Design review: a nanobody against an actinomycete methylated-DNA--protein-cysteine methyltransferase

The target is methylated-DNA--protein-cysteine methyltransferase from Actinomycetes, a DNA repair protein that takes alkyl groups from damaged bases onto one of its own cysteines. The sequence used here may be one domain of it.

Target sequence: MTLVRTVLDAPAPIGALTLGVTETGLAVVAFGRRPEVVERAAARLGESLADGDGGAAAAQLTEYLAGTRRVFDVPLDWSLTAGSQRRVLETLYDTVPFGATATYGQLAARSGLGRAHTAARGVGSIMGSNPLPVVVPCHRVLGSDTLGGFGGGRATKEWLLALEGVLTPALDLGPL

The binder is a nanobody of 112 residues, and residues in both chains are numbered sequentially.

Starting binder sequence: EVQLVESGGGLVQAGGSLRLSCVASGIDSLSFIMAWYRQPPGNERDWVATIVNEVTFYADSVKGRFTVSRDNAKNTLYLQMNSLEPEDTATYYCWDVTRDIWGQGTLVTVSS

Predicted complex (target, then binder):
């Protein structure tokens, strides 16, 4: 099996995405020109690495970032996820569509982790380890009255939410 | 056919101000995502600012000095440039990110 690596140009402030695609589907997305992230993914999966185009995944991400696509329909390869991490990420993918948000606690409850604040913290950790950001939309997971964290940085999270038409008091109250 | 035409460039003293305009024709409205880029002489295009609907984003080098805005009734994107410095000298380009259409550019020269 081969993991095909490609770099996709993206509008600033994002700049670029680096993708990894298997025969099963899109397996990894990284912010920036990060070929080493996909190289590590290939090692974890025990797959060979090749450079190439990203096929439908690259095309659909290009359309989404330009504001012309709201729904991804490319196959996903979940092989870099496991256990409750996978369950949470699949729940996020299935239940929080373009333009919607969920709190960490709401996602914890939907994913069967319960309503305790330790479950919400667990979801926060899972969002930080998401191998498929943008497509599995961890940017749509917020604190109750805050933007929350994001592995791609605050500006990228704000940009993705703005693209989707999301307005929150935390976004409106950000510094000038 | 959609066209973007930048205007408002010229020679300005350091510390001065200039307002660039980008007028879109051949469409009913500006795209949801619009941007300003600049190309200093002999260099690659650098990002300046992006507006996504009404939400604005700026390169660190221009934050607090430049403001991007849009007037949808006039199909016009603006870049207000204050406190200009010689390193702001460049050709400034408007980009309709959604349609992937670039303007031809307007030259800004900032003299010391």

The structures and binding effects below are all computed, and only experiments could confirm them.

The starting design sits on a mostly greasy patch of the target, built from a loop at P11, A12 and P13, a stretch around A66, and a helix carrying E158, W159, A162 and L163. From CDR1, binder F32 rests on L163, and I33 reaches A66, W159 and L163. From CDR2, V52, V55 and F57 line up along the W159 and A162 helix, while the T50 side chain hydrogen-bonds to the backbone of A12. Framework W47 covers A12 and P13. From CDR3, V97 meets P11, and T98 both touches A66 and hydrogen-bonds to its backbone. This design is the first template, and each variant is compared with the template of the moment.

The first variant is I33W/T50L/V52F. In the template, I33 lies against A66, W159 and L163, T50 holds the A12 backbone, and V52 covers W159 and A162. Owing to I33W/T50L/V52F, the complex is predicted to weaken by a large margin, and the template stays. The model no longer settles on a trustworthy way to dock. Tryptophan and phenylalanine are much bulkier than the residues they replace, so crowding is a plausible cause, though the three swaps can't be separated.

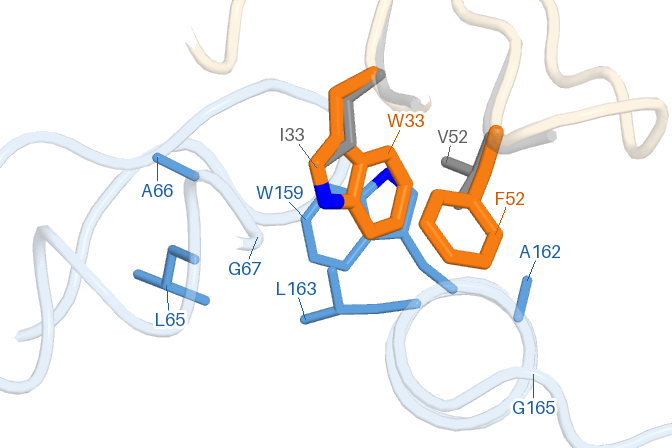
Close-up of I33W and V52F modelled onto the earlier pose, near target L65, A66, W159, A162 and L163, with old side chains gray, new ones orange and target residues blue. Each close-up shows one of several predicted models, with close polar atoms joined by dashes; some don't hold up in repeat predictions, and the text doesn't count them.

Next comes F32N/F57N/T98I. F32 touches L163, F57 lies over E158, W159 and A162, and T98 contacts A66 and bonds to its backbone. Here is the call for F32N/F57N/T98I: predicted binding is sharply down, and the template is unchanged. Again no reliable docking emerges. Asparagine is polar and has no ring to set against W159, which may be part of the trouble at position 57.

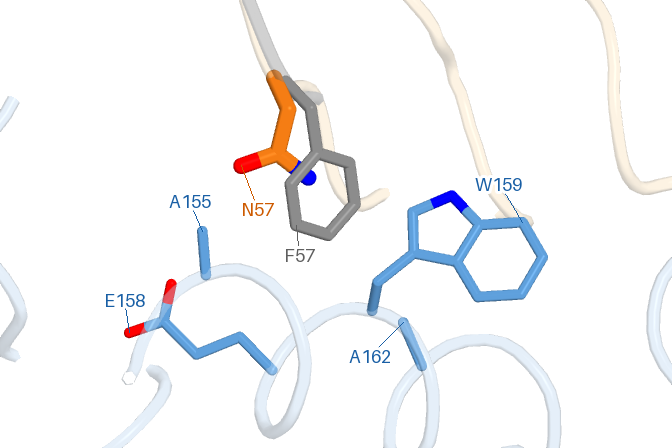
Close-up of F57N modelled onto the earlier pose, near target A155, E158, W159 and A162.

The following variant is a single swap in CDR1, F32P, which replaces the ring that touches L163. Introduce F32P and what you get is a large predicted improvement in binding, so F32P is carried forward into the template. P32 itself makes no steady contact with the target. Instead, the side chain of N53 in CDR2 now hydrogen-bonds to the backbone of A162. Proline is rigid and may steady the loop, but the contacts alone don't prove that.

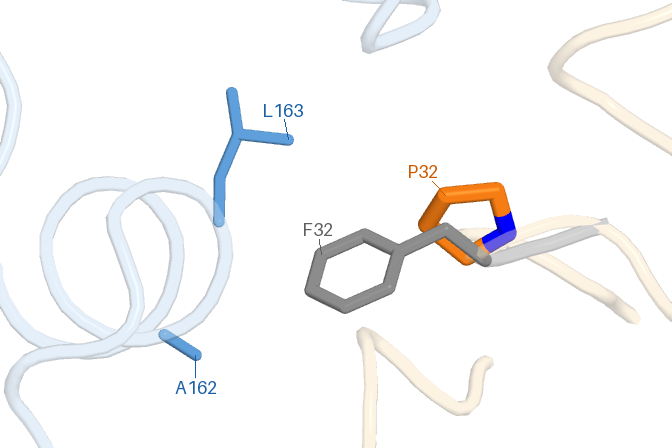
Close-up of F32P, with target A162 and L163.

T50L/N53D/F57V changes three CDR2 residues. T50 still bonds to the A12 backbone, N53 has its bond to A162, and F57 now covers P13, E158 and W159. The T50L/N53D/F57V variant should bind the target far less tightly than the running best, by prediction, and the template stays. The model finds no dependable pose. Valine offers much less surface than a phenylalanine ring, a likely contributor, but this variant can't tell the three swaps apart.

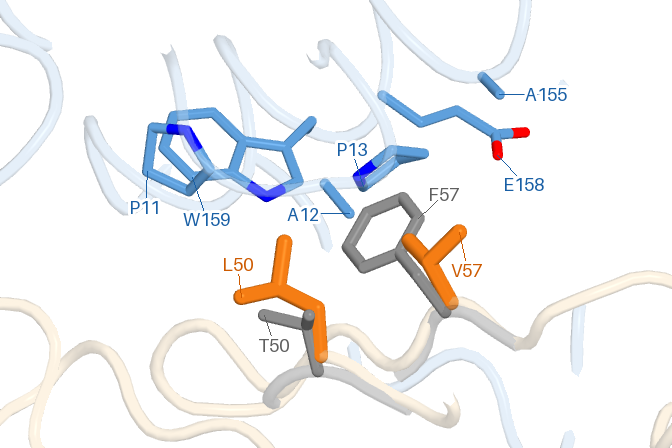
Close-up of T50L and F57V modelled onto the earlier pose, near target P11, A12, P13, E158 and W159.

F57Y tests position 57 alone, where the phenylalanine ring covers P13, E158 and W159. Owing to F57Y, the modelled complex weakens greatly, and the template is kept. Confidence in the docking is lost. Tyrosine differs only by a hydroxyl, so the likely problem is a polar group added where a purely greasy ring had fitted.

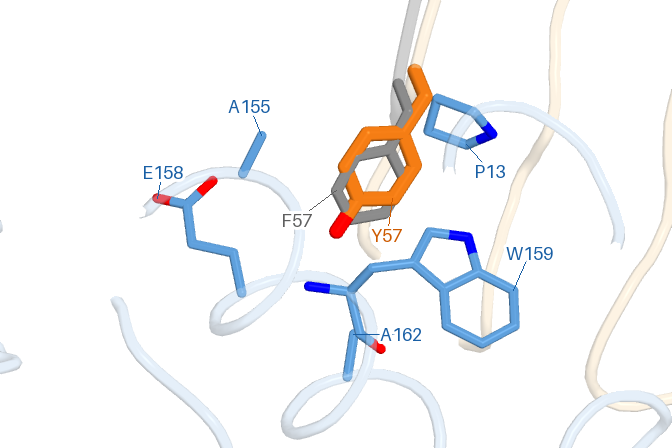
Close-up of F57Y, with target P13, A155, E158, W159 and A162.

T98L is another lone swap, in CDR3, where threonine touches A66 and hydrogen-bonds to its backbone. Here is the call for T98L: predicted binding is down, and by a lot, so the template stands. The binder loses its well-defined placement. Leucine is bulkier and can't make the side-chain hydrogen bond, and either difference could be to blame.

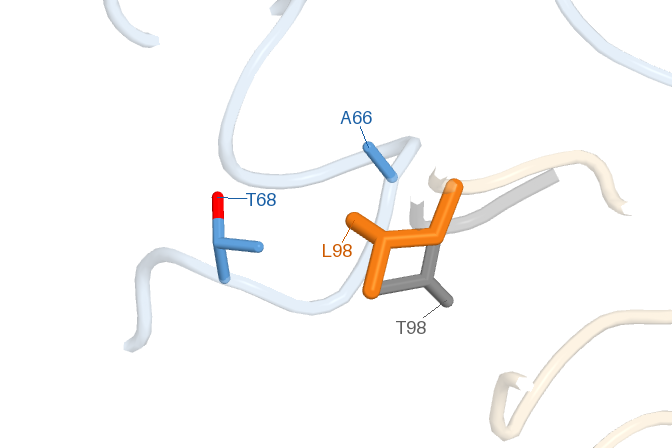
Close-up of T98L, with target A66 and T68.

D28T/E54G/V97A spreads its swaps over all three CDRs. D28 has no steady contact, E54 lies against P169, and V97 meets P11. Introduce D28T/E54G/V97A and what you get is a predicted improvement in binding, a clear one, and all three swaps join the template. T28 still touches nothing steadily, G54 only grazes P169, and A97 lightly meets A66. W95, also in CDR3, now covers P11. Trimming V97 may make room for that larger ring, but the gain belongs to the trio and can't be assigned.

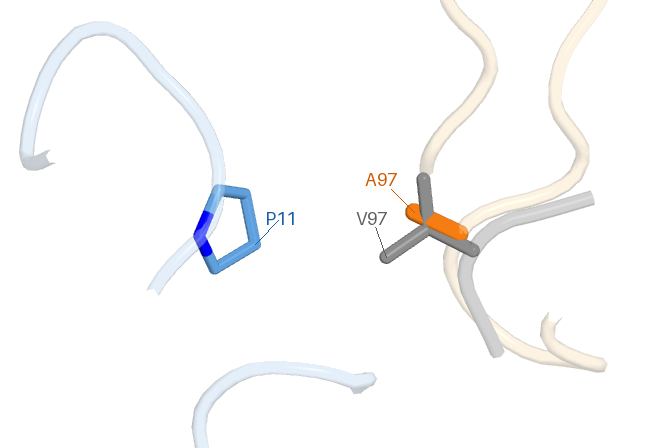
Close-up of V97A, with target P11.

V52I/G54N/T98I starts from this new template. V52 now reaches W159, A162 and L163, G54 just grazes P169, and T98 keeps both its contact and its bond at A66. The V52I/G54N/T98I variant should bind the target far less tightly than the running best, according to the model, and nothing is carried forward. No pose can be trusted. Isoleucine at 98, like leucine, is greasier than threonine and can't hydrogen-bond through its side chain, so that swap is a suspect, though not an isolated one.

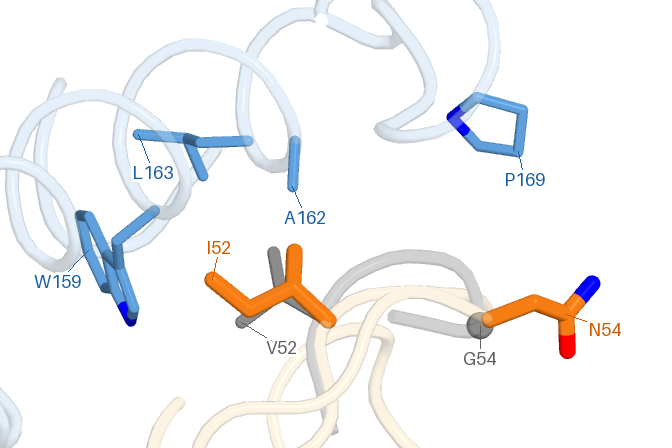
Close-up of V52I and G54N modelled onto the earlier pose, near target W159, A162, L163 and P169.

I33L/F57E/T98D alters one contact residue in each CDR: I33 on A66, W159 and L163, F57 on P13, E158 and W159, and T98 at A66. Owing to I33L/F57E/T98D, the complex is expected to weaken, and the template stays. The binder moves to a different part of the target. L33 now touches G122 and I126, E57 hydrogen-bonds to S125, and D98 contacts G83 and S84 and bonds to S84. Two added negative charges suit the original greasy patch poorly, and one of them would sit near E158, itself negative.

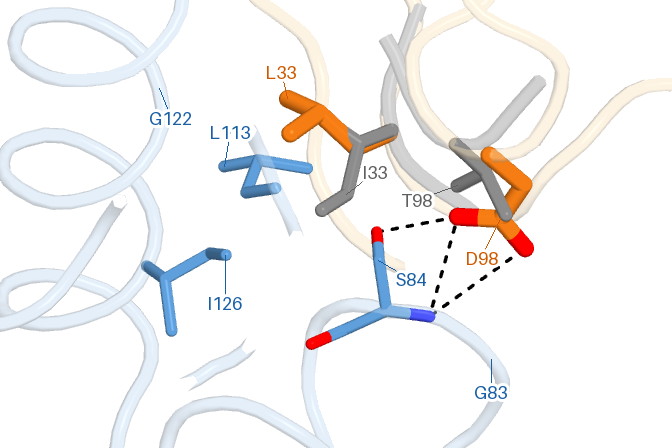
Close-up of I33L and T98D, with the old binder overlaid, near target G83, S84, L113, G122 and I126.

I33V/T50I/N53I makes three positions greasy or keeps them so. I33 sits on A66, W159 and L163, T50 bonds to the A12 backbone, and N53 now bonds to the backbones of both A162 and L163. Here is the call for I33V/T50I/N53I: binding is predicted to be well down, with the template unchanged. The docking becomes uncertain. Isoleucine can't replace the hydrogen bond from T50, which may matter here, but the shared blame can't be divided.

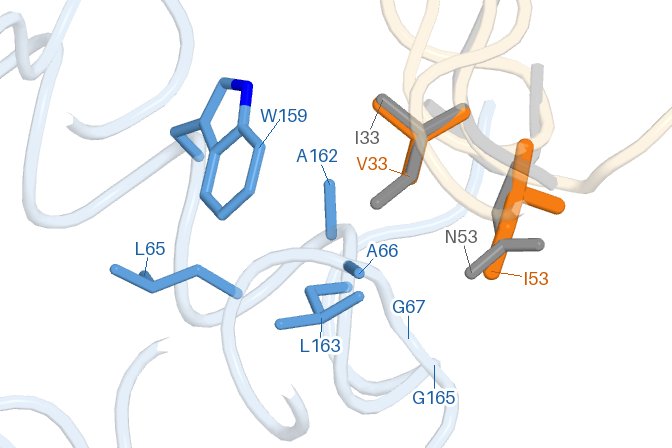
Close-up of I33V and N53I modelled onto the earlier pose, near target A66, W159, A162 and L163.

V52A/N53K/V55P rewrites the middle of CDR2. V52 covers W159, A162 and L163, N53 bonds to the A162 and L163 backbones, and V55 touches A162, L167 and T168. Introduce V52A/N53K/V55P and what you get is a large decline in predicted binding, and the template remains. The model can't place the binder with confidence. Alanine is smaller than valine and would cover less of the helix, one likely loss among three changes.

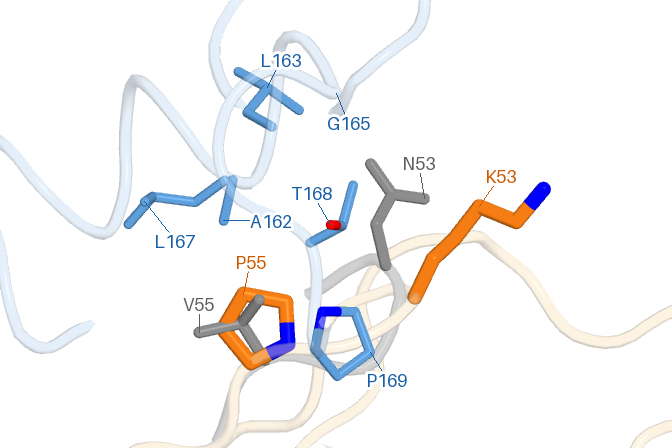
Close-up of N53K and V55P modelled onto the earlier pose, near target A162, L163, L167, T168 and P169.

I33Q/W95L/T98I touches CDR1 and CDR3. I33 holds its place on A66, W159 and L163, W95 covers P11, and T98 keeps its contact and bond at A66. The I33Q/W95L/T98I variant should bind the target much less tightly than the running best, the predictions say, so the template is kept. Once more, no clear docking appears. Glutamine brings a polar group to a greasy spot, a reasonable suspect, though the other two swaps may count as well.

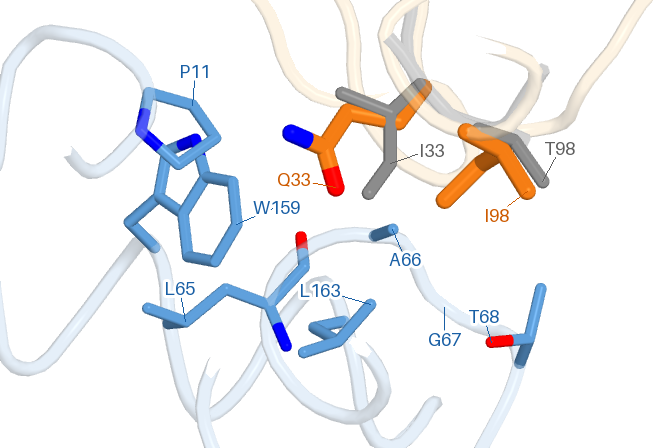
Close-up of I33Q and T98I modelled onto the earlier pose, near target P11, A66, T68, W159 and L163.

I33W now stands alone, replacing the isoleucine that contacts A66, W159 and L163. Owing to I33W, the complex weakens heavily in the model, and the template stays. W33 does find partners, in P11, L65, A66 and W159, and F57 gains A162. In exchange, T50 loses its bond to A12, V52 loses W159, and V55 loses T168. The large ring probably pushes CDR2 away from its better contacts.

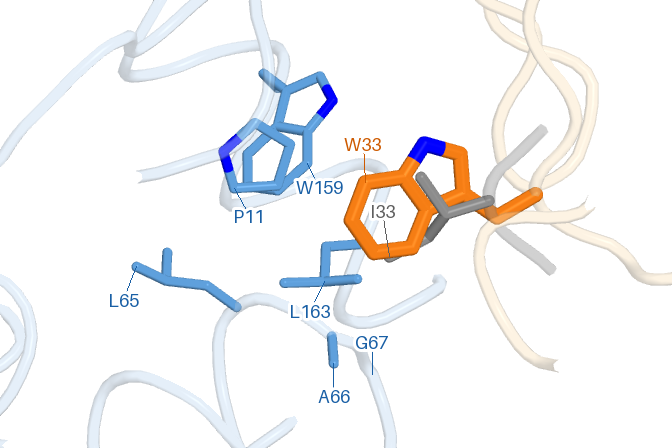
Close-up of I33W, with target P11, L65, A66, W159 and L163.

T50I/N53R/V55P returns to CDR2, where T50 bonds to the A12 backbone, N53 to those of A162 and L163, and V55 touches A162, L167 and T168. Here is the call for T50I/N53R/V55P: predicted binding is far down, and the template doesn't change. The pose is unreliable. Arginine is long and charged where a compact, neutral asparagine had fitted, which may hurt, but no single swap can be held responsible.

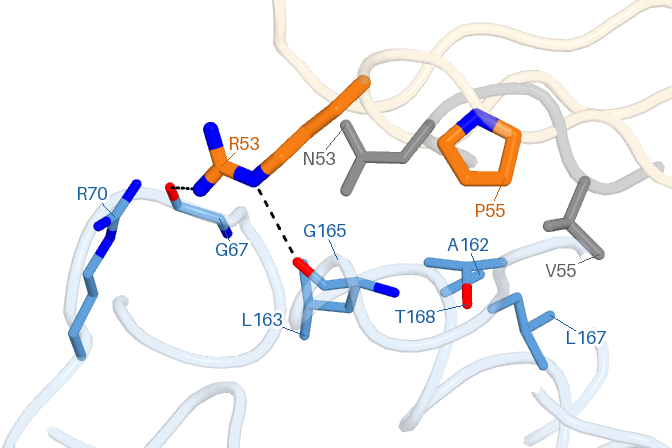
Close-up of N53R and V55P, with target R70, A162, L163, L167 and T168.

I33V/G54S/F57Y combines a small trim at I33, which touches A66, W159 and L163, with a change at G54, which grazes P169, and one at F57, which covers P13, E158 and W159. Introduce I33V/G54S/F57Y and what you get is a steep predicted decline in binding, leaving the template as it is. The docking is no longer credible. F57Y alone was just as costly on an earlier template, so its added hydroxyl is the likeliest culprit.

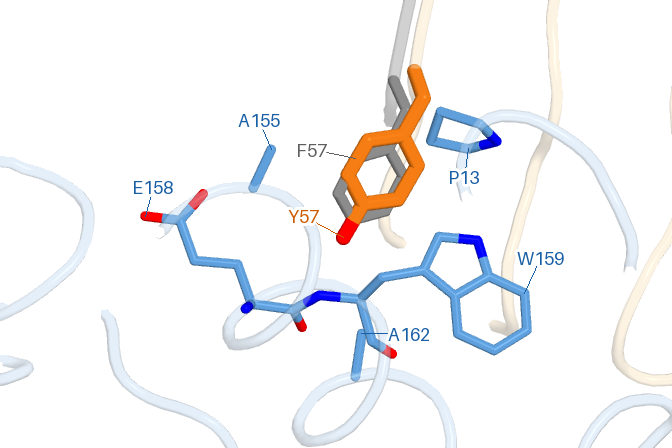
Close-up of F57Y, with target P13, A155, E158, W159 and A162.

I33V/N53L/T98A also trims I33, and it replaces two hydrogen-bonding side chains: N53, bound to the A162 and L163 backbones, and T98, bound to that of A66. The I33V/N53L/T98A variant should bind the target about as well as the running best, by prediction, and with no gain the template is retained. V33 touches P11, A66 and W159. L53 and A98 make only light contacts, while P32 picks up G67 and A97 picks up A66. Those new contacts may offset the lost bonds. Since A98 is small, the failure of leucine at 98 may owe more to bulk than to the missing bond.

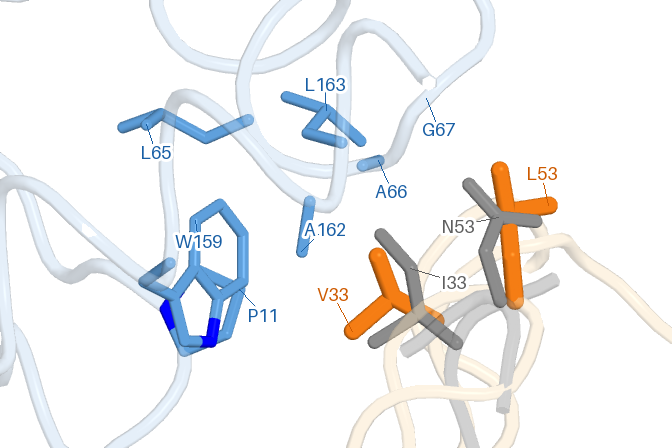
Close-up of I33V and N53L, with target P11, A66, W159, A162 and L163.

N53S isolates the asparagine that bonds to the A162 and L163 backbones. Owing to N53S, the complex is predicted to weaken, and the template stays. S53 makes only a faint contact with A162. Serine is polar too, but shorter, so it probably can't reach as asparagine does.

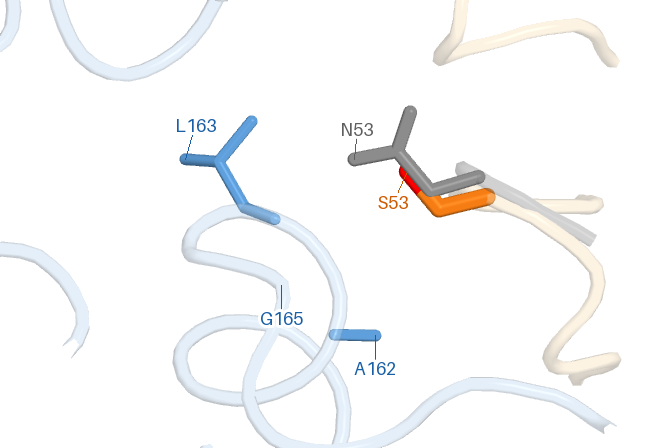
Close-up of N53S, with target A162, L163 and G165.

I33V/T56P/D100N pairs the trim at I33, which contacts A66, W159 and L163, with swaps at T56 in CDR2 and D100 in CDR3, neither of which has a steady contact. Here is the call for I33V/T56P/D100N: predicted binding is clearly up, and all three swaps enter the template. V33 now touches P11 and W159, and V55 adds P169 to its contacts. P56 and N100 still touch nothing steadily, so the contacts explain the gain only in part, and the credit stays shared.

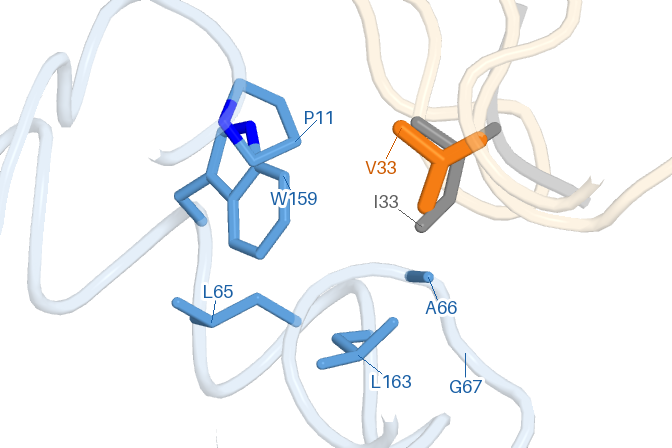
Close-up of I33V, with target P11, A66, W159 and L163.

This last template is the best design overall. It carries D28T, F32P, I33V, E54G, T56P, V97A and D100N, and is predicted to bind far better than the starting design.

Final binder sequence: EVQLVESGGGLVQAGGSLRLSCVASGITSLSPVMAWYRQPPGNERDWVATIVNGVPFYADSVKGRFTVSRDNAKNTLYLQMNSLEPEDTATYYCWDATRNIWGQGTLVTVSS

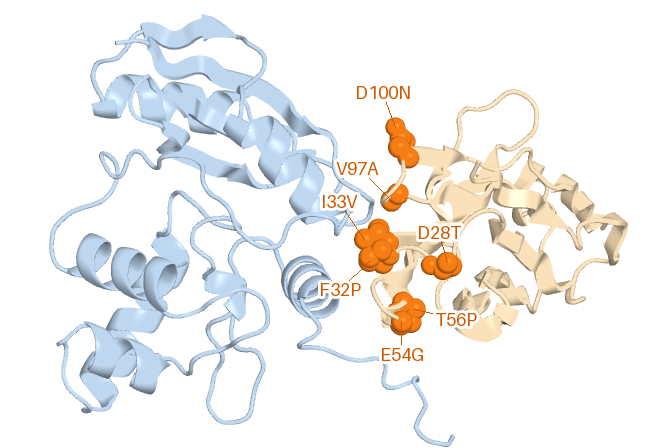
The whole final complex, with the target in pale blue, the binder in pale orange and the side chains that differ from the start as orange spheres.

What this target seems to want is a compact, greasy surface with a few well-placed hydrogen bonds. The predictions most clearly favor phenylalanine at 57, against P13, E158 and W159, since even tyrosine alone is costly. At 33 they favor a modest greasy side chain: valine appears in the best design, though also in failed combinations, while tryptophan alone does badly. Asparagine at 53 is preferred to serine for its bonds to the A162 and L163 backbones, although leucine is tolerated in one combination.

At 98, threonine is the safe choice and leucine a poor one, with alanine tolerated only alongside other swaps. Threonine at 50, valine at 52 and 55, and tryptophan at 95 all belong to the final interface. Every variant that changes them is predicted to do worse, but always with other swaps present, so their individual worth is less certain. Proline at 32 has the clearest support of any change, despite making no steady contact of its own in the final design. The predictions give little encouragement to extra bulk at 33 or 98, or to polar or charged groups in place of F57.